# Design review: a minibinder on the strand edge of a Methylothermaceae protein

The starting design is a 76-residue minibinder that lays its fifth strand alongside a strand of the target, a gamma-butyrobetaine hydroxylase-like N-terminal domain-containing protein from Methylothermaceae. All structures and outcomes here are computational predictions, and none has been measured experimentally.

Target sequence: MPTPTEIKLHRQSRVLEVSFDDGARFQLPCDYLRIHSPAAGEDNVTGKQGVTINHIEPVGNYAVKLSFSDGHDTGFYTWEWLYKLGLRWREQADKPVNAGGENHND

Starting binder sequence: EIIYKFSIVIPVGKKLKNIRIESVYIFIEYKPAKGKLTITIVFDEYENDDGGNEDNEDIRLLFIRYELDVSELLLQ

This is the structural model for those sequences.
């Protein structure tokens, strides 16, 4: 399981940069992280645009707790969850247009 | 497998120009069956930009990990 080497919040752009020891590097928007908080589940609220992170606290060498500007601070993001979210974010940016074989119209 | 886990949090609060170190976290994991000791040190840094925005500090966690072979402890 890759472990982080650096986690940096870019507060002006509202992006959390997470670098892992396998060389992977993800730039995850704060609203994306907020919507996918493990504590929020499917009860997540729409309209979280503009949310940022106020505090980052390591938890047990397995996770970080992210405290958001809207007061949500109960989400523990494990290294595995952050990596998974990073892969999902990258895949959405890189692949959705190119995913498809031929369809019926061809 | 028995794994001993220890953690230490040291509040630092020192400011070096534009950088303030808030805390240093030390996580220690000892796996005696494998003769492995892992020490993870996390520096919690707050960086003020030159714009003077107190509530707009960038935050950086820097992770430094040491993995040590301590099989000598198993010979005792």

Binder Ile59, Leu61 and Phe63 pair through the backbone with target Leu9, Ile7 and Thr5, respectively. Between them, these binder residues also cover a largely nonpolar stretch of the target that includes Pro4, Ile7, Leu9, Ile56, Pro58 and Trp79. Binder Arg60 forms a salt bridge with target Glu6, while binder Tyr25, Phe27 and Val42 gather around target Pro58.

Each step edits the baseline, meaning the best binder so far, and is compared with it.

## Step 1: asparagine 56 to aspartate, leucine 61 to lysine

The modelled interface deteriorates sharply, leaving no reliable placement of the binder. Loop residue Asn56 only grazes the target in the baseline, whereas Leu61 lies against target Ile56 and Pro58. A charge on that nonpolar patch is the likelier problem, since burying it means stripping away water. Neither edit is kept.

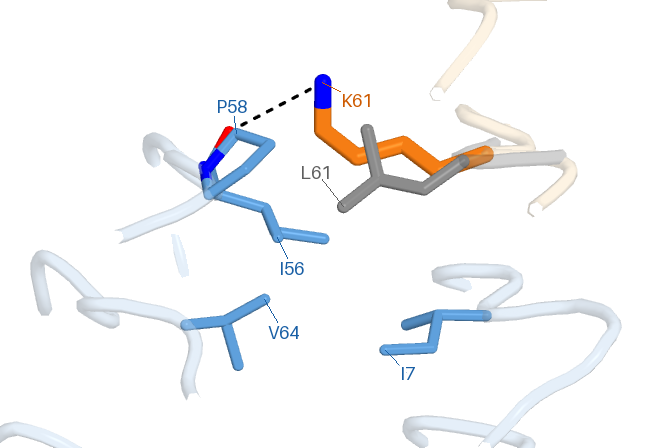
Binder leucine 61 to lysine near target Ile7, Ile56, Pro58 and Val64, with the old side chain gray, the new one orange and target residues blue. Throughout, dashed lines are the polar contacts of just the one model drawn; a bond that most other predictions lack is treated as absent in the text.

## Step 2: tyrosine 46 to tryptophan, arginine 60 to asparagine, phenylalanine 63 to tryptophan

With these edits the modelled interface deteriorates. Trp46, in strand 4, touches target His55 without the tyrosine's hydrogen bond, and Asn60 trades the salt bridge to target Glu6 for a neutral hydrogen bond. Trp63 spreads further, reaching target Glu6 and Val64, but the added coverage may not repay the polar losses. The baseline stands.

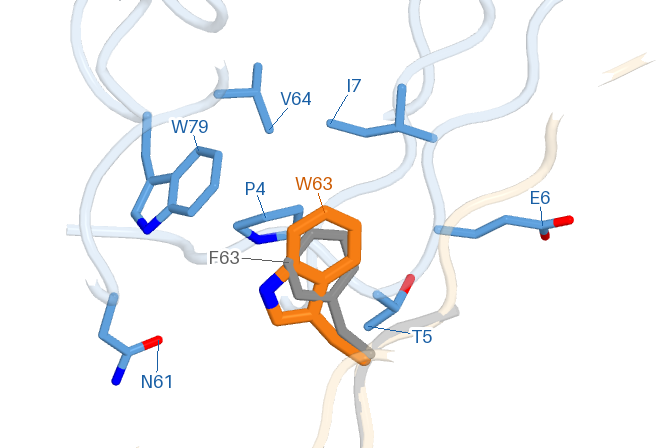
Binder phenylalanine 63 to tryptophan among target Pro4, Ile7, Val64 and Trp79.

## Step 3: tyrosine 25 to glutamine, arginine 60 to lysine

A large deterioration of the modelled interface follows. Gln25, in strand 3, still meets target Pro58, and Lys60 preserves the salt bridge to target Glu6, though binder Thr40 loses its hydrogen bond to target Asn61. Proline sits well against aromatic rings, so losing the tyrosine may matter, but the contacts scarcely explain so large a drop. Both edits are discarded.

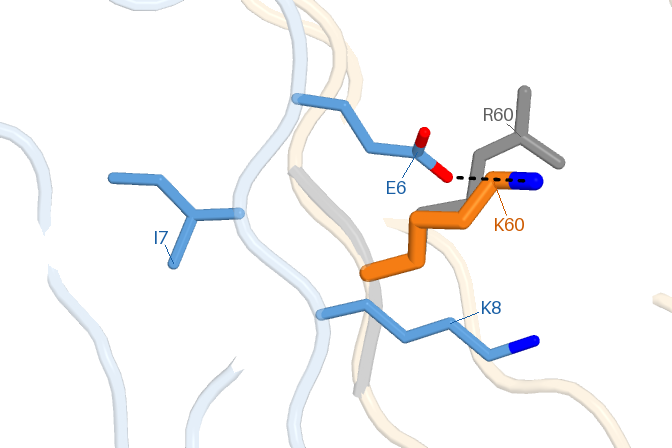
Binder arginine 60 to lysine beside target Glu6, Ile7 and Lys8.

## Step 4: isoleucine 59 to tyrosine, phenylalanine 63 to valine

The modelled interface deteriorates severely, and no dependable arrangement emerges. Both positions belong to the pairing strand. Tyrosine may crowd the space Ile59 fills by target Leu9 and Ile56, while valine is probably too short to span target Pro4, Ile7 and Trp79 as Phe63 does. The starting design stays.

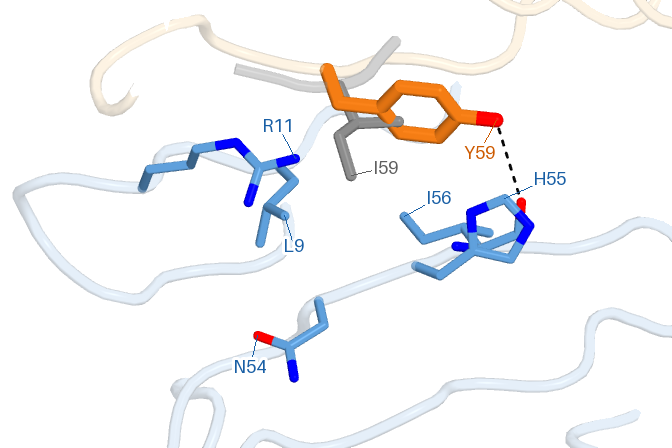
Binder isoleucine 59 to tyrosine near target Leu9, Arg11, His55 and Ile56.

## Step 5: phenylalanine 27 to tyrosine, glutamate 29 to tryptophan

This strand 3 pair makes the modelled interface deteriorate. Tyr27 retains the phenylalanine's contacts with target Pro58, Gly60 and Asn61 and adds a hydrogen bond to that proline's backbone. Trp29 reaches target Gly60 and Asn61, where the glutamate makes no lasting contact. These gains leave the result unexplained, and the edits are dropped.

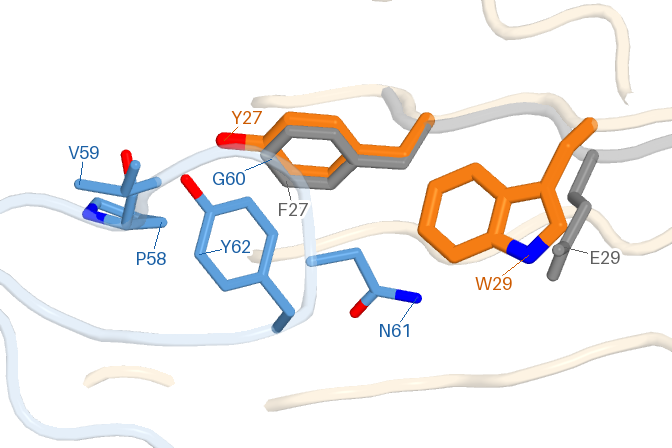
Binder phenylalanine 27 to tyrosine and glutamate 29 to tryptophan along target Pro58 to Tyr62.

## Step 6: serine 7 to alanine, aspartate 44 to leucine, leucine 62 to arginine

Here the modelled interface improves. Position 7 remains away from the target, Leu44 newly brushes target His55 and Ile56, and Arg62 skims target Thr5 as the leucine does. Elsewhere, binder Asp58 gains contact with target Lys8, and binder Thr40 leaves target Asn61. Leucine may suit strand 4 and its nonpolar neighbour better than aspartate, but no single edit can be credited. All three enter the baseline.

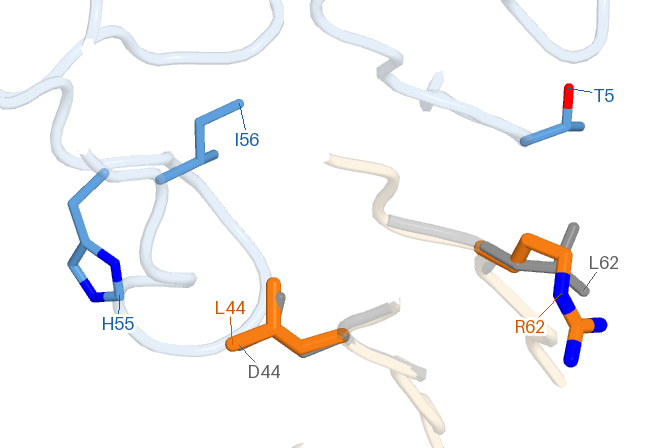
Binder aspartate 44 to leucine and leucine 62 to arginine, with target Thr5, His55 and Ile56.

## Step 7: aspartate 55 to lysine, asparagine 56 to aspartate

The modelled interface holds steady. Both loop positions lightly touch target Arg11 before and after. The negative charge moves along by one residue and a positive one appears, which a loop at the rim can probably accommodate. The baseline is unchanged.

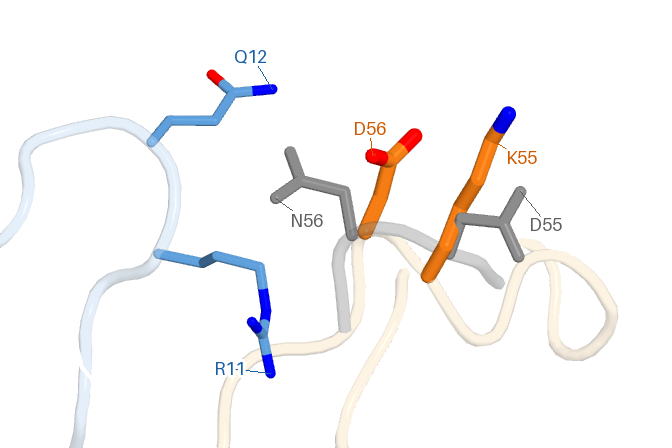
Binder aspartate 55 to lysine and asparagine 56 to aspartate beside target Arg11 and Gln12.

## Step 8: aspartate 55 to proline, glutamate 57 to tyrosine, leucine 61 to lysine

The modelled interface deteriorates so far that the binder's position becomes uncertain. Proline restricts the loop near target Arg11, where binder Glu57 makes a backbone hydrogen bond in the baseline. The loop edits may contribute, but Lys61 is shared with step 1, which strengthens the suspicion that charge is unwelcome by target Ile56 and Pro58. Nothing carries forward.

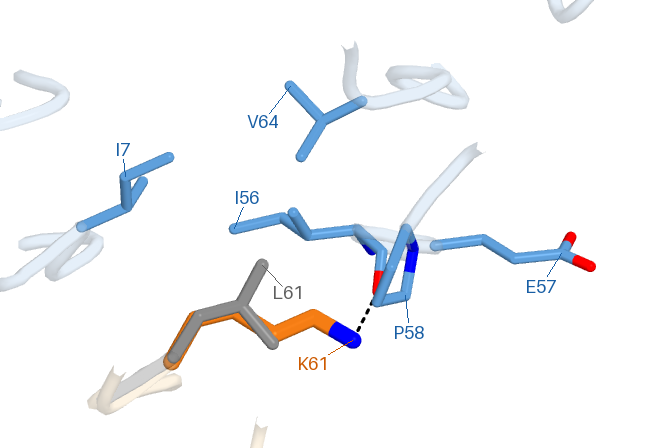
Binder leucine 61 to lysine among target Ile7, Ile56, Pro58 and Val64.

## Step 9: asparagine 56 to glutamine, arginine 62 to lysine

Little changes in the modelled interface. Gln56 grazes target Arg11 and Gln12 like the asparagine, and Lys62 adds a faint touch on target Glu6 to the existing one on Thr5. Both edits conserve the chemistry of peripheral positions, and neither is adopted.

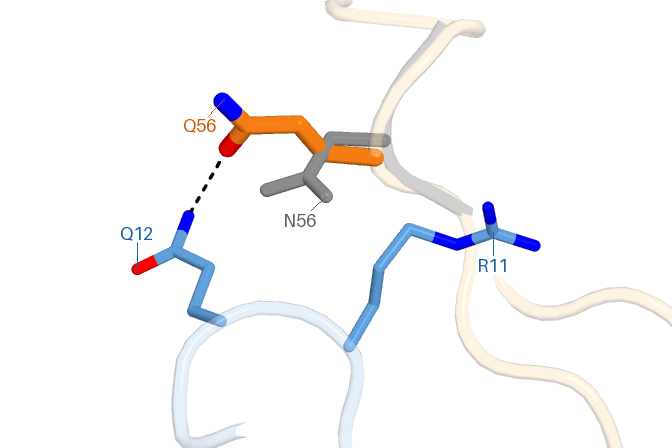
Binder asparagine 56 to glutamine near target Arg11 and Gln12.

## Step 10: isoleucine 19 to threonine, aspartate 55 to lysine, asparagine 56 to aspartate

The modelled interface is essentially level. Position 19, in strand 3, lies off the interface with either residue, and the loop pair stays in light contact with target Arg11. Binder Phe27 picks up target Asn61 and binder Phe63 picks up target Glu6, without evident benefit. The baseline remains.

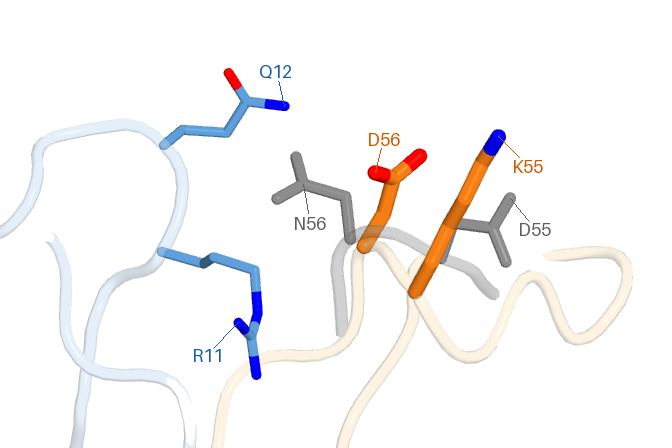
Binder aspartate 55 to lysine and asparagine 56 to aspartate, shown with target Arg11 and Gln12.

## Step 11: isoleucine 59 to aspartate, leucine 61 to aspartate

The modelled interface deteriorates, and the binder shifts. Position 59 now pairs with target Arg11 instead of Leu9, and position 61 with target Leu9 instead of Ile7. Asp61 gains a salt bridge to target Arg11, but binder Glu47 loses its bridge to target Lys8, and binder Val42 leaves target Pro58. The carboxylates appear to abandon the nonpolar patch for a positive partner. They are not kept.

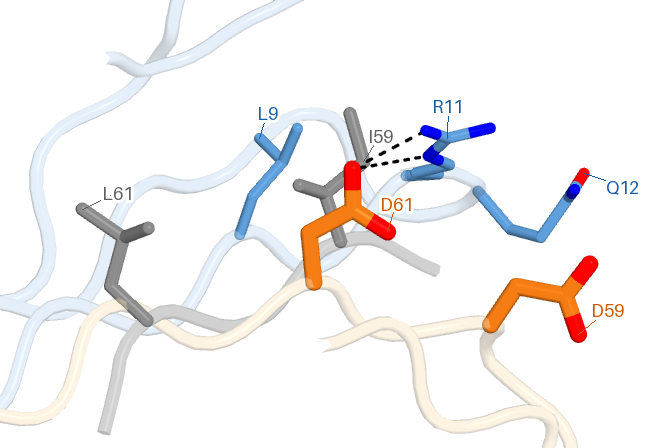
Binder isoleucine 59 and leucine 61 to aspartate near target Leu9, Arg11 and Gln12, with the old binder laid onto the new pose.

## Step 12: isoleucine 21 to leucine, aspartate 50 to asparagine

Together these edits improve the modelled interface. Neither position 21 in strand 3 nor position 50 in a loop holds a consistent target contact, before or after, so direct interactions do not explain the gain. A subtle effect on the binder's own shape is possible. This design becomes the baseline.

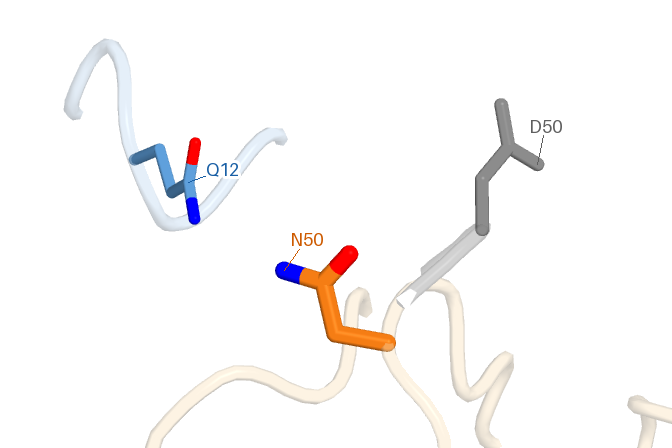
Binder aspartate 50 to asparagine with target Gln12, the old binder laid onto the new pose.

## Step 13: phenylalanine 43 to leucine, glutamate 45 to methionine

The modelled interface deteriorates greatly. Neither strand 4 position engages the target in either form, yet the surroundings rearrange. Binder Tyr25 and Phe27 both lose target Pro58, while binder Leu44 moves onto it and binder Tyr46 hydrogen-bonds to the backbone of target Ile56. The edits may disturb the sheet that presents the aromatic rings, and both are set aside.

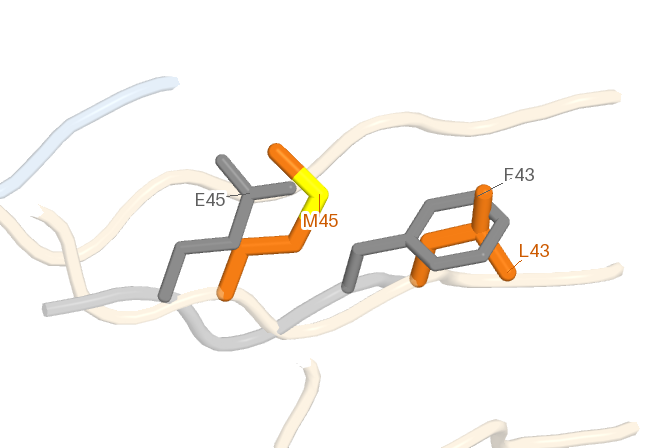
Binder phenylalanine 43 to leucine and glutamate 45 to methionine, with the old binder laid onto the new pose and no target residue close enough to draw.

## Step 14: leucine 61 to tyrosine, phenylalanine 63 to alanine

Deterioration of the modelled interface is clear, although both positions keep their backbone pairing. Tyr61 gives up target Ile56 and extends to target Ile7, Val64 and Trp79, while Ala63 loses the phenylalanine's side-chain contacts. The tyrosine seems to fill the vacated space only partly. The baseline is retained.

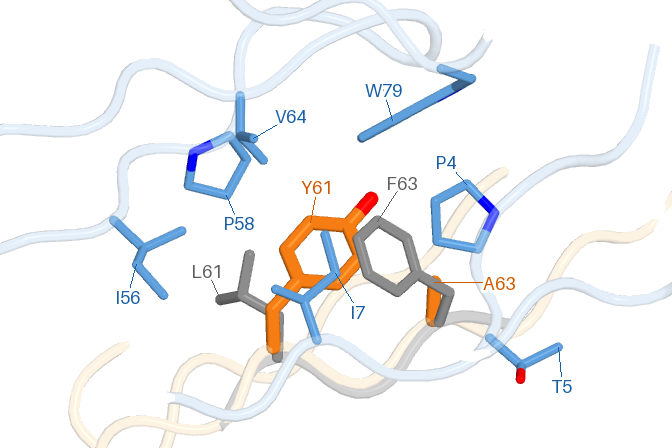
Binder leucine 61 to tyrosine and phenylalanine 63 to alanine among target Pro4, Ile7, Ile56, Pro58 and Trp79.

## Step 15: lysine 5 to arginine, asparagine 50 to aspartate

No appreciable change appears in the modelled interface. Both positions remain clear of the target, and binder Phe63 gains a contact with target Glu6. Restoring Asp50 without loss hints that Leu21 matters more in step 12, although the strand 1 edit clouds the comparison. Lys5 and Asn50 stay.

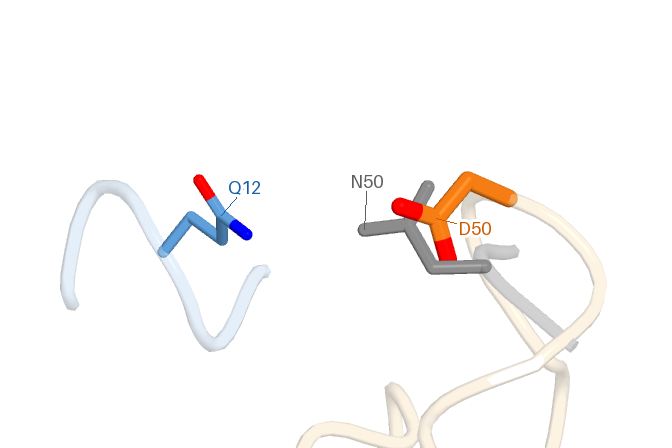
Binder asparagine 50 to aspartate near target Gln12.

## Step 16: aspartate 55 to lysine, asparagine 56 to aspartate, glutamate 72 to glycine

The modelled interface comes out about even. In this baseline Asp55 makes a backbone hydrogen bond to target Arg11, and Lys55 keeps it, as suits a bond that needs no particular binder side chain. Position 56 stays marginal, and position 72, in the helix, is off the interface. The edits are not adopted.

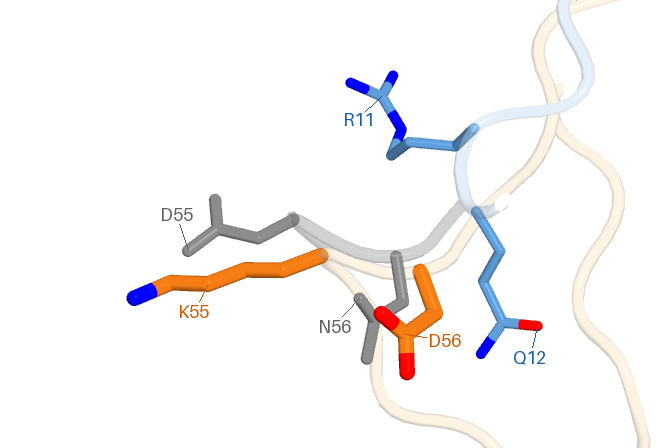
Binder aspartate 55 to lysine and asparagine 56 to aspartate next to target Arg11 and Gln12.

## Step 17: phenylalanine 27 to asparagine, aspartate 58 to asparagine, leucine 61 to phenylalanine

These edits bring a steep deterioration in the modelled interface. Asn27 loses target Pro58, as do binder Tyr25 and Val42. Asn58 keeps its hydrogen bond to the backbone of target Arg11 but loses target Leu9, and Phe61 retains the leucine's partners. Uncovering the proline is a plausible cause, whether through the missing ring at 27 or the added bulk at 61. None is carried forward.

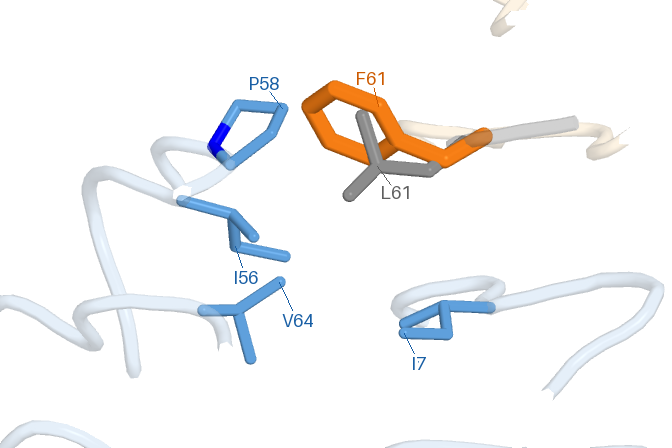
Binder leucine 61 to phenylalanine beside target Ile7, Ile56, Pro58 and Val64.

## Step 18: alanine 33 to glycine, glycine 35 to asparagine, arginine 65 to phenylalanine

The modelled interface is much as before. Positions 33 and 35 stay away from the target. Phe65 rests against target Thr3 and Pro4, where the arginine merely brushes Thr3, and binder Thr40 regains contact with target Asn61. Extra coverage at this margin seems to add little, so the baseline stays.

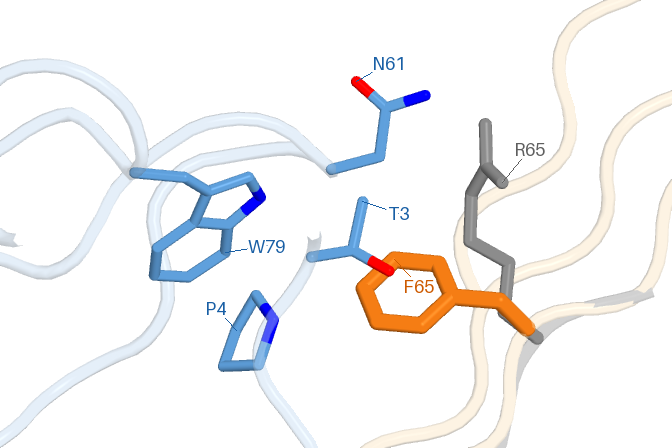
Binder arginine 65 to phenylalanine near target Thr3, Pro4, Asn61 and Trp79.

## The resulting design and what the target wants

The best design comes from step 12 and carries serine 7 to alanine, isoleucine 21 to leucine, aspartate 44 to leucine, aspartate 50 to asparagine and leucine 62 to arginine. Its modelled interface is confidently predicted and greatly improved over the start.

Final binder sequence: EIIYKFAIVIPVGKKLKNIRLESVYIFIEYKPAKGKLTITIVFLEYENDNGGNEDNEDIRLRFIRYELDVSELLLQ

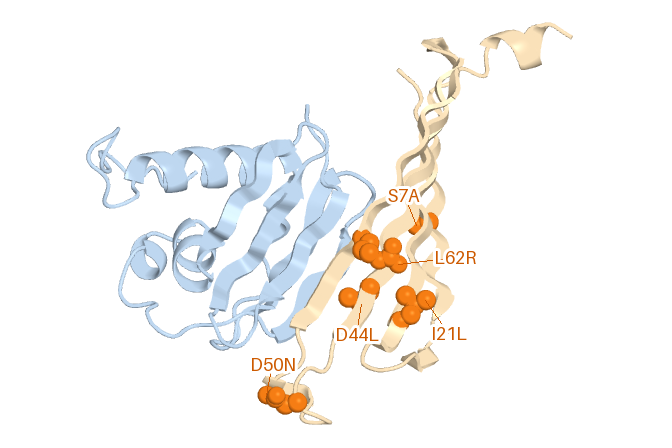
The final complex, with the target pale blue, the binder pale orange and side chains that differ from the start as orange spheres.

The predictions favor a binder strand paired with target Thr5, Ile7 and Leu9. They favor medium aliphatic side chains at binder positions 59 and 61, covering target Leu9, Ile56 and Pro58, and phenylalanine at 63 against target Pro4, Ile7 and Trp79. Binder Tyr25, Phe27 and Val42 complete the nonpolar cover of target Pro58. Alongside, the preferred design matches binder Arg60 with target Glu6 and binder Glu47 with target Lys8, while binder residues 55, 57 and 58 hydrogen-bond to target Arg11.

Because edits come in groups, individual preferences remain inferences. The predictions argue against charge or aromatic bulk at binder 59 and 61, a small residue at 63, and polar amides in place of the rings at 25 and 27. Binder positions 55, 56, 62 and 65 tolerate some variety. The gains come from edits at or beyond the rim that leave the central residues intact, but edits off the interface also merit caution if they pull the aromatic rings away from target Pro58.